# Substitutions in a minibinder against a Lactobacillus DUF3990 protein

The target was a DUF3990 domain-containing protein from Lactobacillus.

Target sequence: MTINLNHSFRRYNSAGGIMLSCKSKSNNFYKNNKYWYHGTTLNAAKSILKNGIDPLFAKKHLPSNTYDFGPAFYLTSNKSQAIKWAVRKSSLGLYNLDPAIVIINMKNILTGLGKEFPEMDENWARFVLNNRLGYKQLDSLEYVYGCIADGSLTSAVTKYKENKDFASFKKSVYNKHYETSYDQLALISESLCKQITVDRIKIVRCKYNG

Starting binder sequence: SVDFSQFDADDLREIGEKFIDRYFPPEEQSELERELDALGDDRRALAAKLLELVRRSGQSLAPLRSIMAEF

A model of the two together, with the target as the first chain:
Amino acid sequence: MTINLNHSFRRYNSAGGIMLSCKSKSNNFYKNNKYWYHGTTLNAAKSILKNGIDPLFAKKHLPSNTYDFGPAFYLTSNKSQAIKWAVRKSSLGLYNLDPAIVIINMKNILTGLGKEFPEMDENWARFVLNNRLGYKQLDSLEYVYGCIADGSLTSAVTKYKENKDFASFKKSVYNKHYETSYDQLALISESLCKQITVDRIKIVRCKYNG
Amino acid sequence: SVDFSQFDADDLREIGEKFIDRYFPPEEQSELERELDALGDDRRALAAKLLELVRRSGQSLAPLRSIMAEF
């Protein structure tokens, strides 16, 4: 298995791999960043391209406790993260669906009341926990930006409900392997979702024979 | 030393678009994006353009590598 490697296409950065810094991503990066990605199924991507984005879909169809930042339309600035989301979402049902990404232009659109978590600190972990416990978001909050929680979120929340040990919860959801590369932008408000431009969709294809 | 061999033309163009967005003033971006578009699917020309963009921006190769790691 030489990697140069037919199977590690998306891992081309310096070998041993922690070169990325979130510094540009944490200091209002998200407000100035143009290109964002949403990973989903091809059919959902086609619907988004045709009909636009409905942030209320998540509120209508999934429990609020399944989201780090609450029910919203989720974007990442990292294409490979969106591909992972697309593959996972397309593989969860009884039938394998085609994964796709939606490429979205956000330049100069983010306005209104937002919340930013530049680090995976106490505030970030508490916010994630509260949303995963099903607590309601503030009605005026329009977007949230921060790192993606990692680990077994369902298990971490279940243990917290039993032992009320927040320090252990925070440790279990810390994204140690991805903290510099993997972000999410949750678009909560309908008015923001109506302002974004869907640039294009792309089918995710396996780039490897394997 | 940057290895572009794992990226198709669409990826190389997208990498260029993100680099332009992050490291060039807004008034230059439309023309630079047109330069990328004019190269079509010529992977060699796109790779050379990315290196030219790094030079024109005054950046080291590290920002380009950081963007490439997102793909």

All structures and effects on binding described here were computed, and none has been tested experimentally.

## D21A and E70Q

Together, D21A and E70Q were predicted to strengthen binding greatly. In binder helix 1, D21 had formed a salt bridge with target K107 and a hydrogen bond to the K34 backbone. The mutant docked differently, with A21 against target F29 and N33 and its backbone bonded to S26. In helix 4, Q70 kept the backbone hydrogen bonds to target K79 and S80. A small nonpolar residue may have suited the F29 ring, although neither substitution was tested alone. This mutant became the parent sequence.

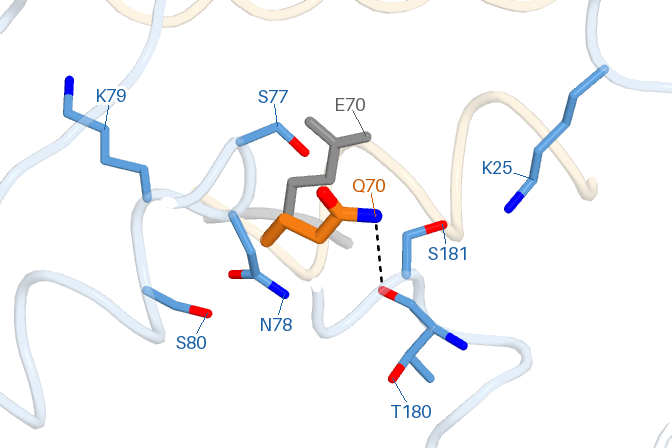
E70Q near target N78, K79 and S80, with the old side chain gray, the new one orange and target residues blue. Each close-up shows one of several predicted models, with close polar atoms joined by dashes; only those that persist from model to model count as bonds in the text.

## D8H and K18Y

The D8H/K18Y mutant came out far behind the parent sequence in the prediction. Binder D8, in a loop, had paired with target K202, while K18 had rested on target F29 and hydrogen-bonded to S77. No reliable complex was obtained, perhaps because histidine lacked the negative charge or tyrosine was too bulky.

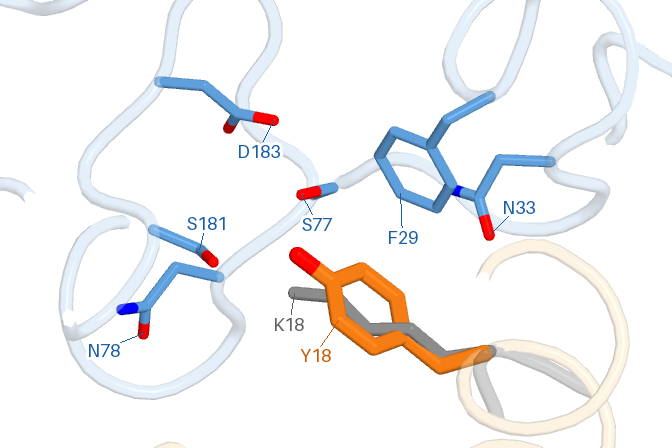
K18Y, overlaid on the parent pose, near target F29, N33 and S77.

## R22G and F71L

Combining R22G with F71L produced a large predicted loss. Binder R22 had lain against target K25 and F29, and the C-terminal F71 against target Y37 and K79. The mutant could not be placed with confidence. Any relief of charge repulsion with K25 was presumably outweighed by lost packing or by glycine destabilizing helix 1.

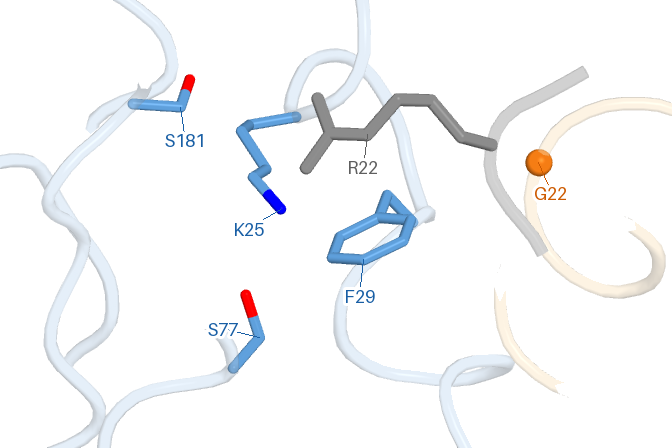
R22G near target K25 and F29.

## K18Q

K18Q was predicted to be advantageous. Like lysine, glutamine contacted target F29 and bonded to the S77 backbone, though the other hydrogen bond to S77 disappeared. The binder shifted, bringing its R22, S66 and I67 against target L20, and this added packing may explain the gain. K18Q joined the parent sequence.

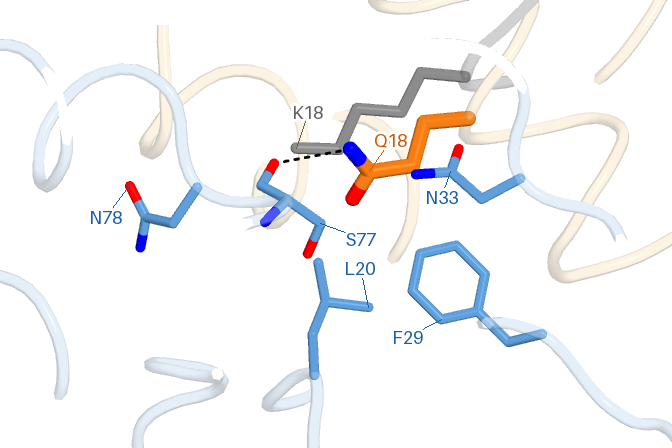
K18Q near target L20, F29 and S77.

## A21I and Q29D

A21I with Q29D was predicted to be highly damaging. Binder A21 had fitted against target F29 and N33, and Q29, in helix 2, had hydrogen-bonded to target K107. Modeling gave no convincing arrangement for the mutant. Branched isoleucine may have crowded the alanine site, or the shorter aspartate may have fallen short of K107.

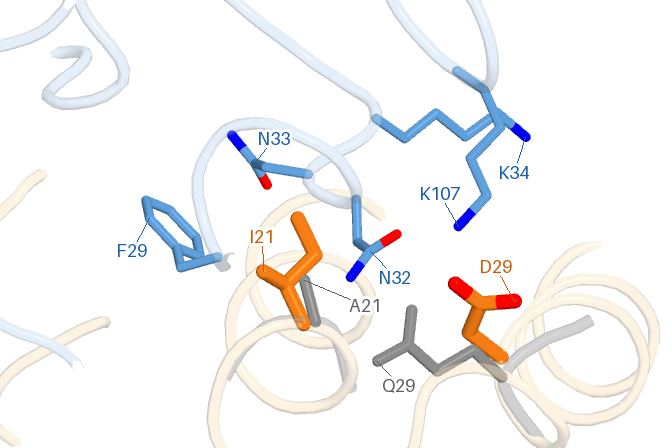
A21I and Q29D, overlaid on the parent pose, near target F29, N33 and K107.

## D10T and I67Y

The mutant carrying D10T and I67Y scored far below the parent sequence. Binder D10 had formed a salt bridge with target R200, and I67 a hydrophobic contact with target L20. The new binding mode was uncertain, but threonine could not supply the charge, and tyrosine may have been too large beside L20.

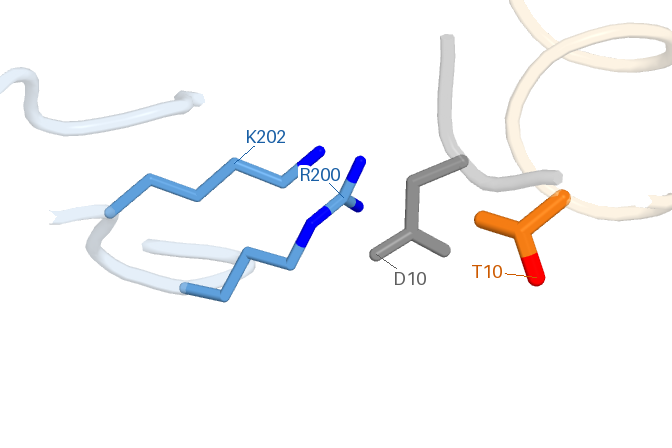
D10T near target R200 and K202.

## R22L and Q70L

R22L and Q70L were jointly predicted to weaken binding sharply. Binder R22 had contacted target L20 and F29, while Q70 had lain against target N78 and bonded through its backbone to K79 and S80. Leucine could in principle preserve both packing and backbone bonds, so these contacts did not readily explain why no dependable model emerged.

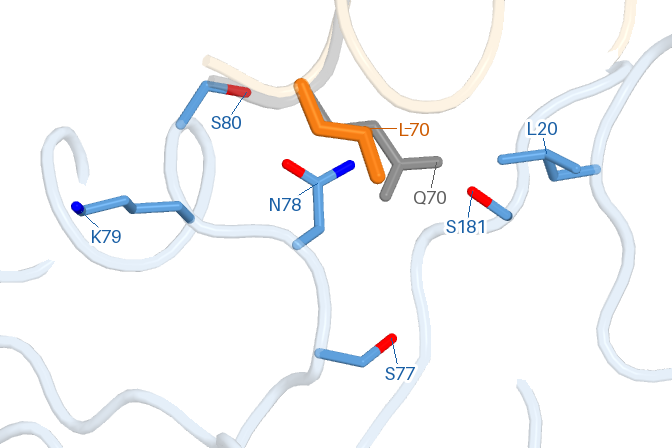
Q70L, overlaid on the parent pose, near target N78, K79 and S80.

## E14R

E14R alone caused a large predicted loss. In helix 1, E14 had packed against target Y35 and Y37, hydrogen-bonded to Y37, and formed salt bridges with K79 and R200. The mutant had no well-defined placement, probably because arginine put a positive charge between two basic target residues.

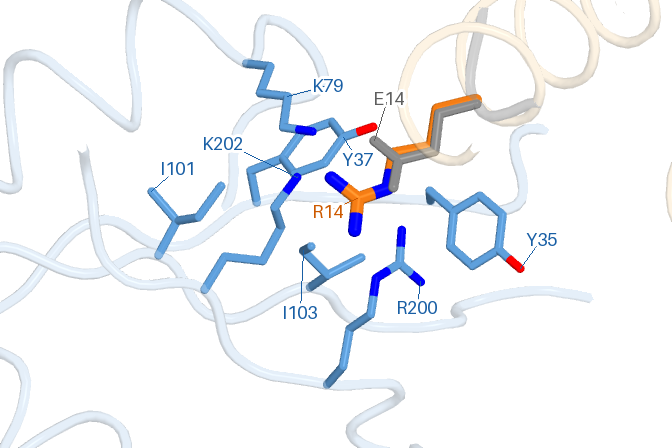
E14R, overlaid on the parent pose, near target Y35, Y37, K79 and R200.

## Q18R and E33F

The prediction put Q18R with E33F far behind the parent sequence. Binder Q18 had engaged target F29 and S77, and E33, in helix 2, had formed a salt bridge with target K107. No credible complex was found. Loss of that ion pair, a larger and positive residue at position 18, or both could have been responsible.

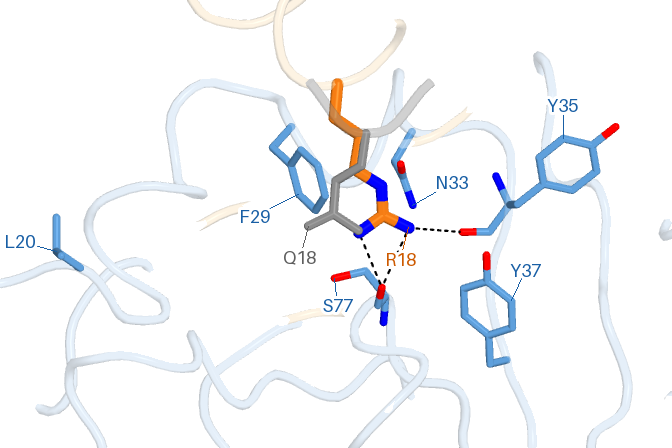
Q18R near target F29, N33 and S77.

## Q18D

Q18D was predicted to weaken binding. Aspartate only grazed target F29, N33 and S77, without glutamine's hydrogen bond to the S77 backbone. The binder shifted, and its R22, S66 and I67 left target L20. Position 18 appeared to need the reach and hydrogen-bond donor that glutamine and lysine offered.

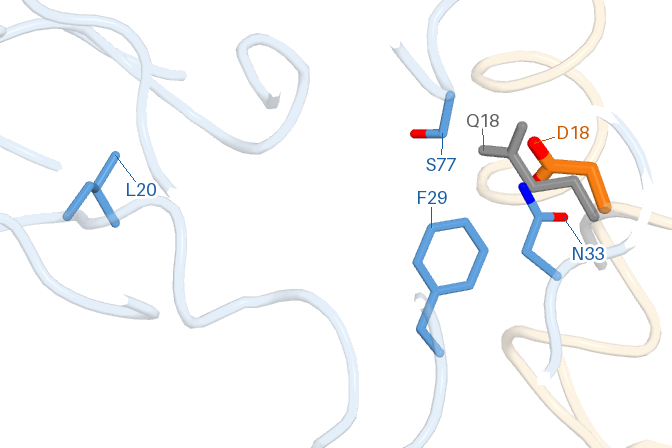
Q18D near target L20, F29, N33 and S77.

## E14Y and R22V

Pairing E14Y with R22V was predicted to be severely damaging. Tyrosine removed the charge that had engaged target K79 and R200, and valine shortened the side chain that had reached target L20 and F29. Either could account for the lack of a reliable docking.

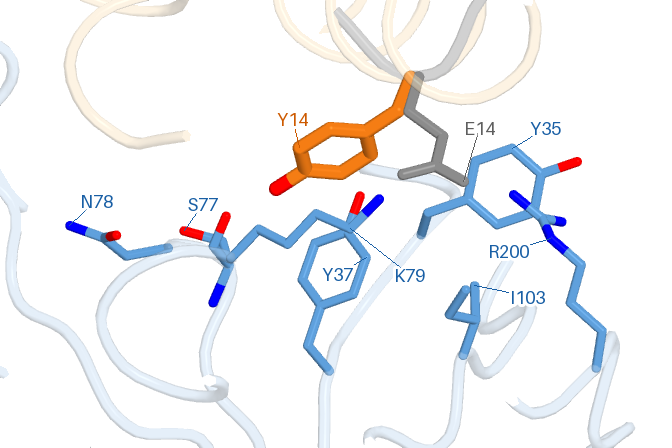
E14Y, overlaid on the parent pose, near target Y35, Y37, K79 and R200.

## E17Q and P26D

E17Q and P26D were predicted to be tolerated, scoring about level with the parent sequence. Binder Q17 stayed against target K34 and Y35 but lost the salt bridge to K34. In helix 2, D26 hydrogen-bonded to target N32, which proline had scarcely reached. As the binder shifted, its A21 and Q29 also met N32, while its R22, S66 and I67 withdrew from target L20. These changes may have offset one another, and neither substitution was kept.

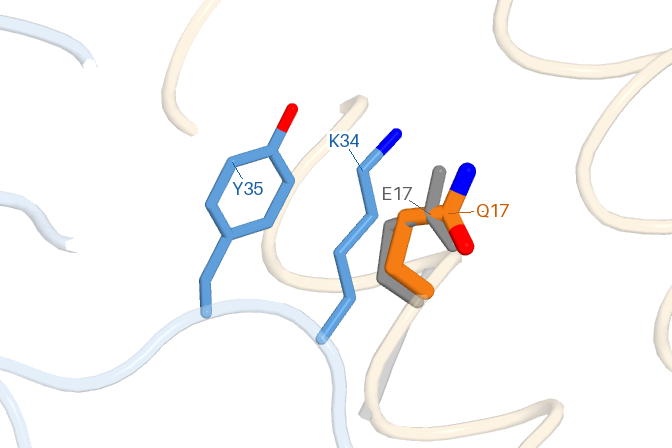
E17Q near target K34 and Y35.

## E33L

On its own, E33L scored far below the parent sequence. Glutamate had both packed against target K107 and paired with its charge, and the leucine mutant could not be positioned reliably. This suggested that nonpolar contact could not replace the salt bridge.

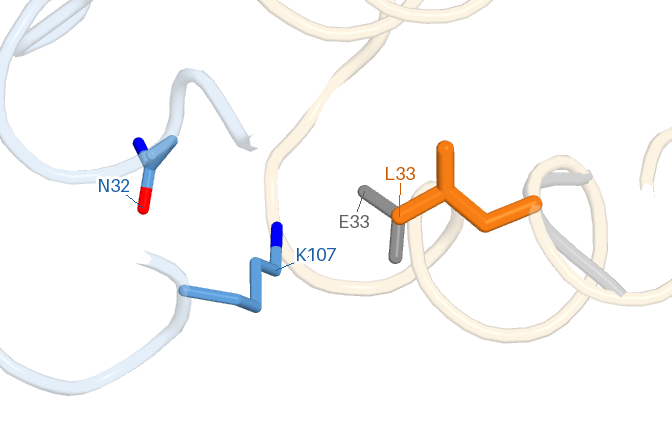
E33L, overlaid on the parent pose, near target N32 and K107.

## E14Y and Q29M

For E14Y with Q29M, the predicted loss was large. Tyrosine could not reproduce the salt bridges to target K79 and R200, and methionine lacked the amide that had bonded to target K107. The binding mode was unresolved, and either missing interaction may have contributed.

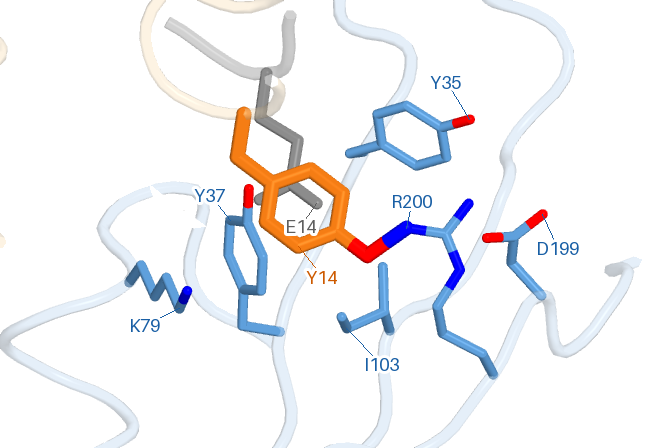
E14Y near target Y35, Y37, K79 and R200.

## P63A and S66A

P63A and S66A brought a predicted gain. In helix 4, P63 had packed against target I18, which A63 only brushed. However, the binder shifted, and A66 contacted both target I18 and L20, whereas serine had met only L20. Alanine may have suited this hydrophobic loop or stabilized the helix, though the two substitutions were not separated. Both were kept.

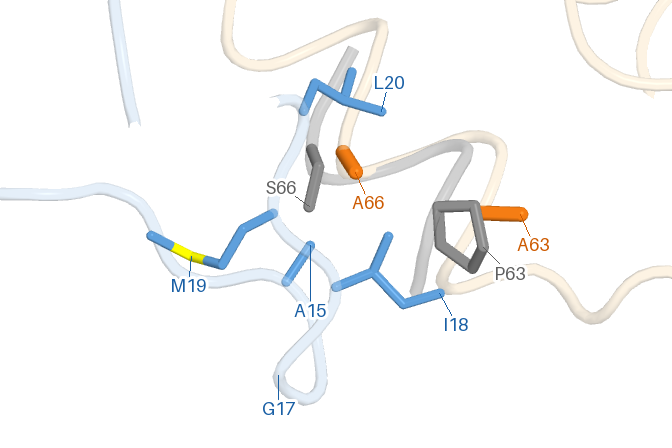
P63A and S66A near target I18 and L20.

## The design with K18Q, D21A, P63A, S66A and E70Q

The best design carried these five substitutions and came out far ahead of the starting binder in the prediction, with a confidently modeled interface.

Final binder sequence: SVDFSQFDADDLREIGEQFIARYFPPEEQSELERELDALGDDRRALAAKLLELVRRSGQSLAALRAIMAQF

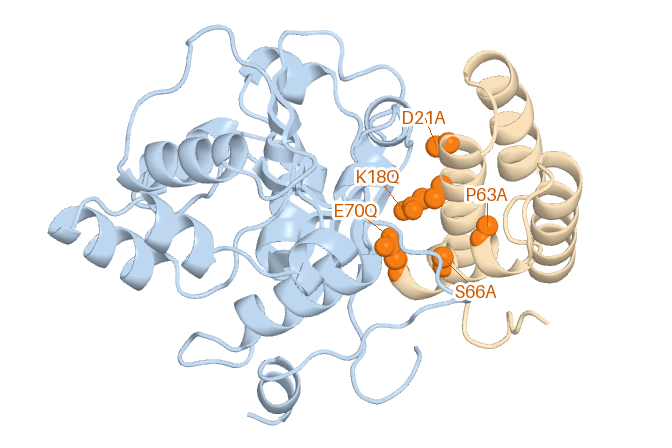
The final complex, with the target pale blue, the binder pale orange and side chains differing from the start as orange spheres.

The predictions favored a binder that met the target's basic residues with acidic ones. Single substitutions supported glutamate at binder position 14, between target K79 and R200, and at 33, opposite target K107. Binder D8, D10, D11, E17 and D37 added salt bridges, although that of E17 was dispensable alongside P26D.

Beside target F29, the favored binder residues were glutamine at 18, a neutral donor reaching the target S77 backbone, and alanine at 21. Binder R22, A62, A66, I67 and Q70 covered target I18 and L20, while the Q70 backbone and F71 held the region around target K79.

The predictions argued against a positive charge at binder position 14, a short acid at 18 and a nonpolar residue at 33. Bulkier residues at 18, 21 or 67 and replacement of R22 also accompanied large predicted losses, but only in double mutants, so their individual costs remained uncertain.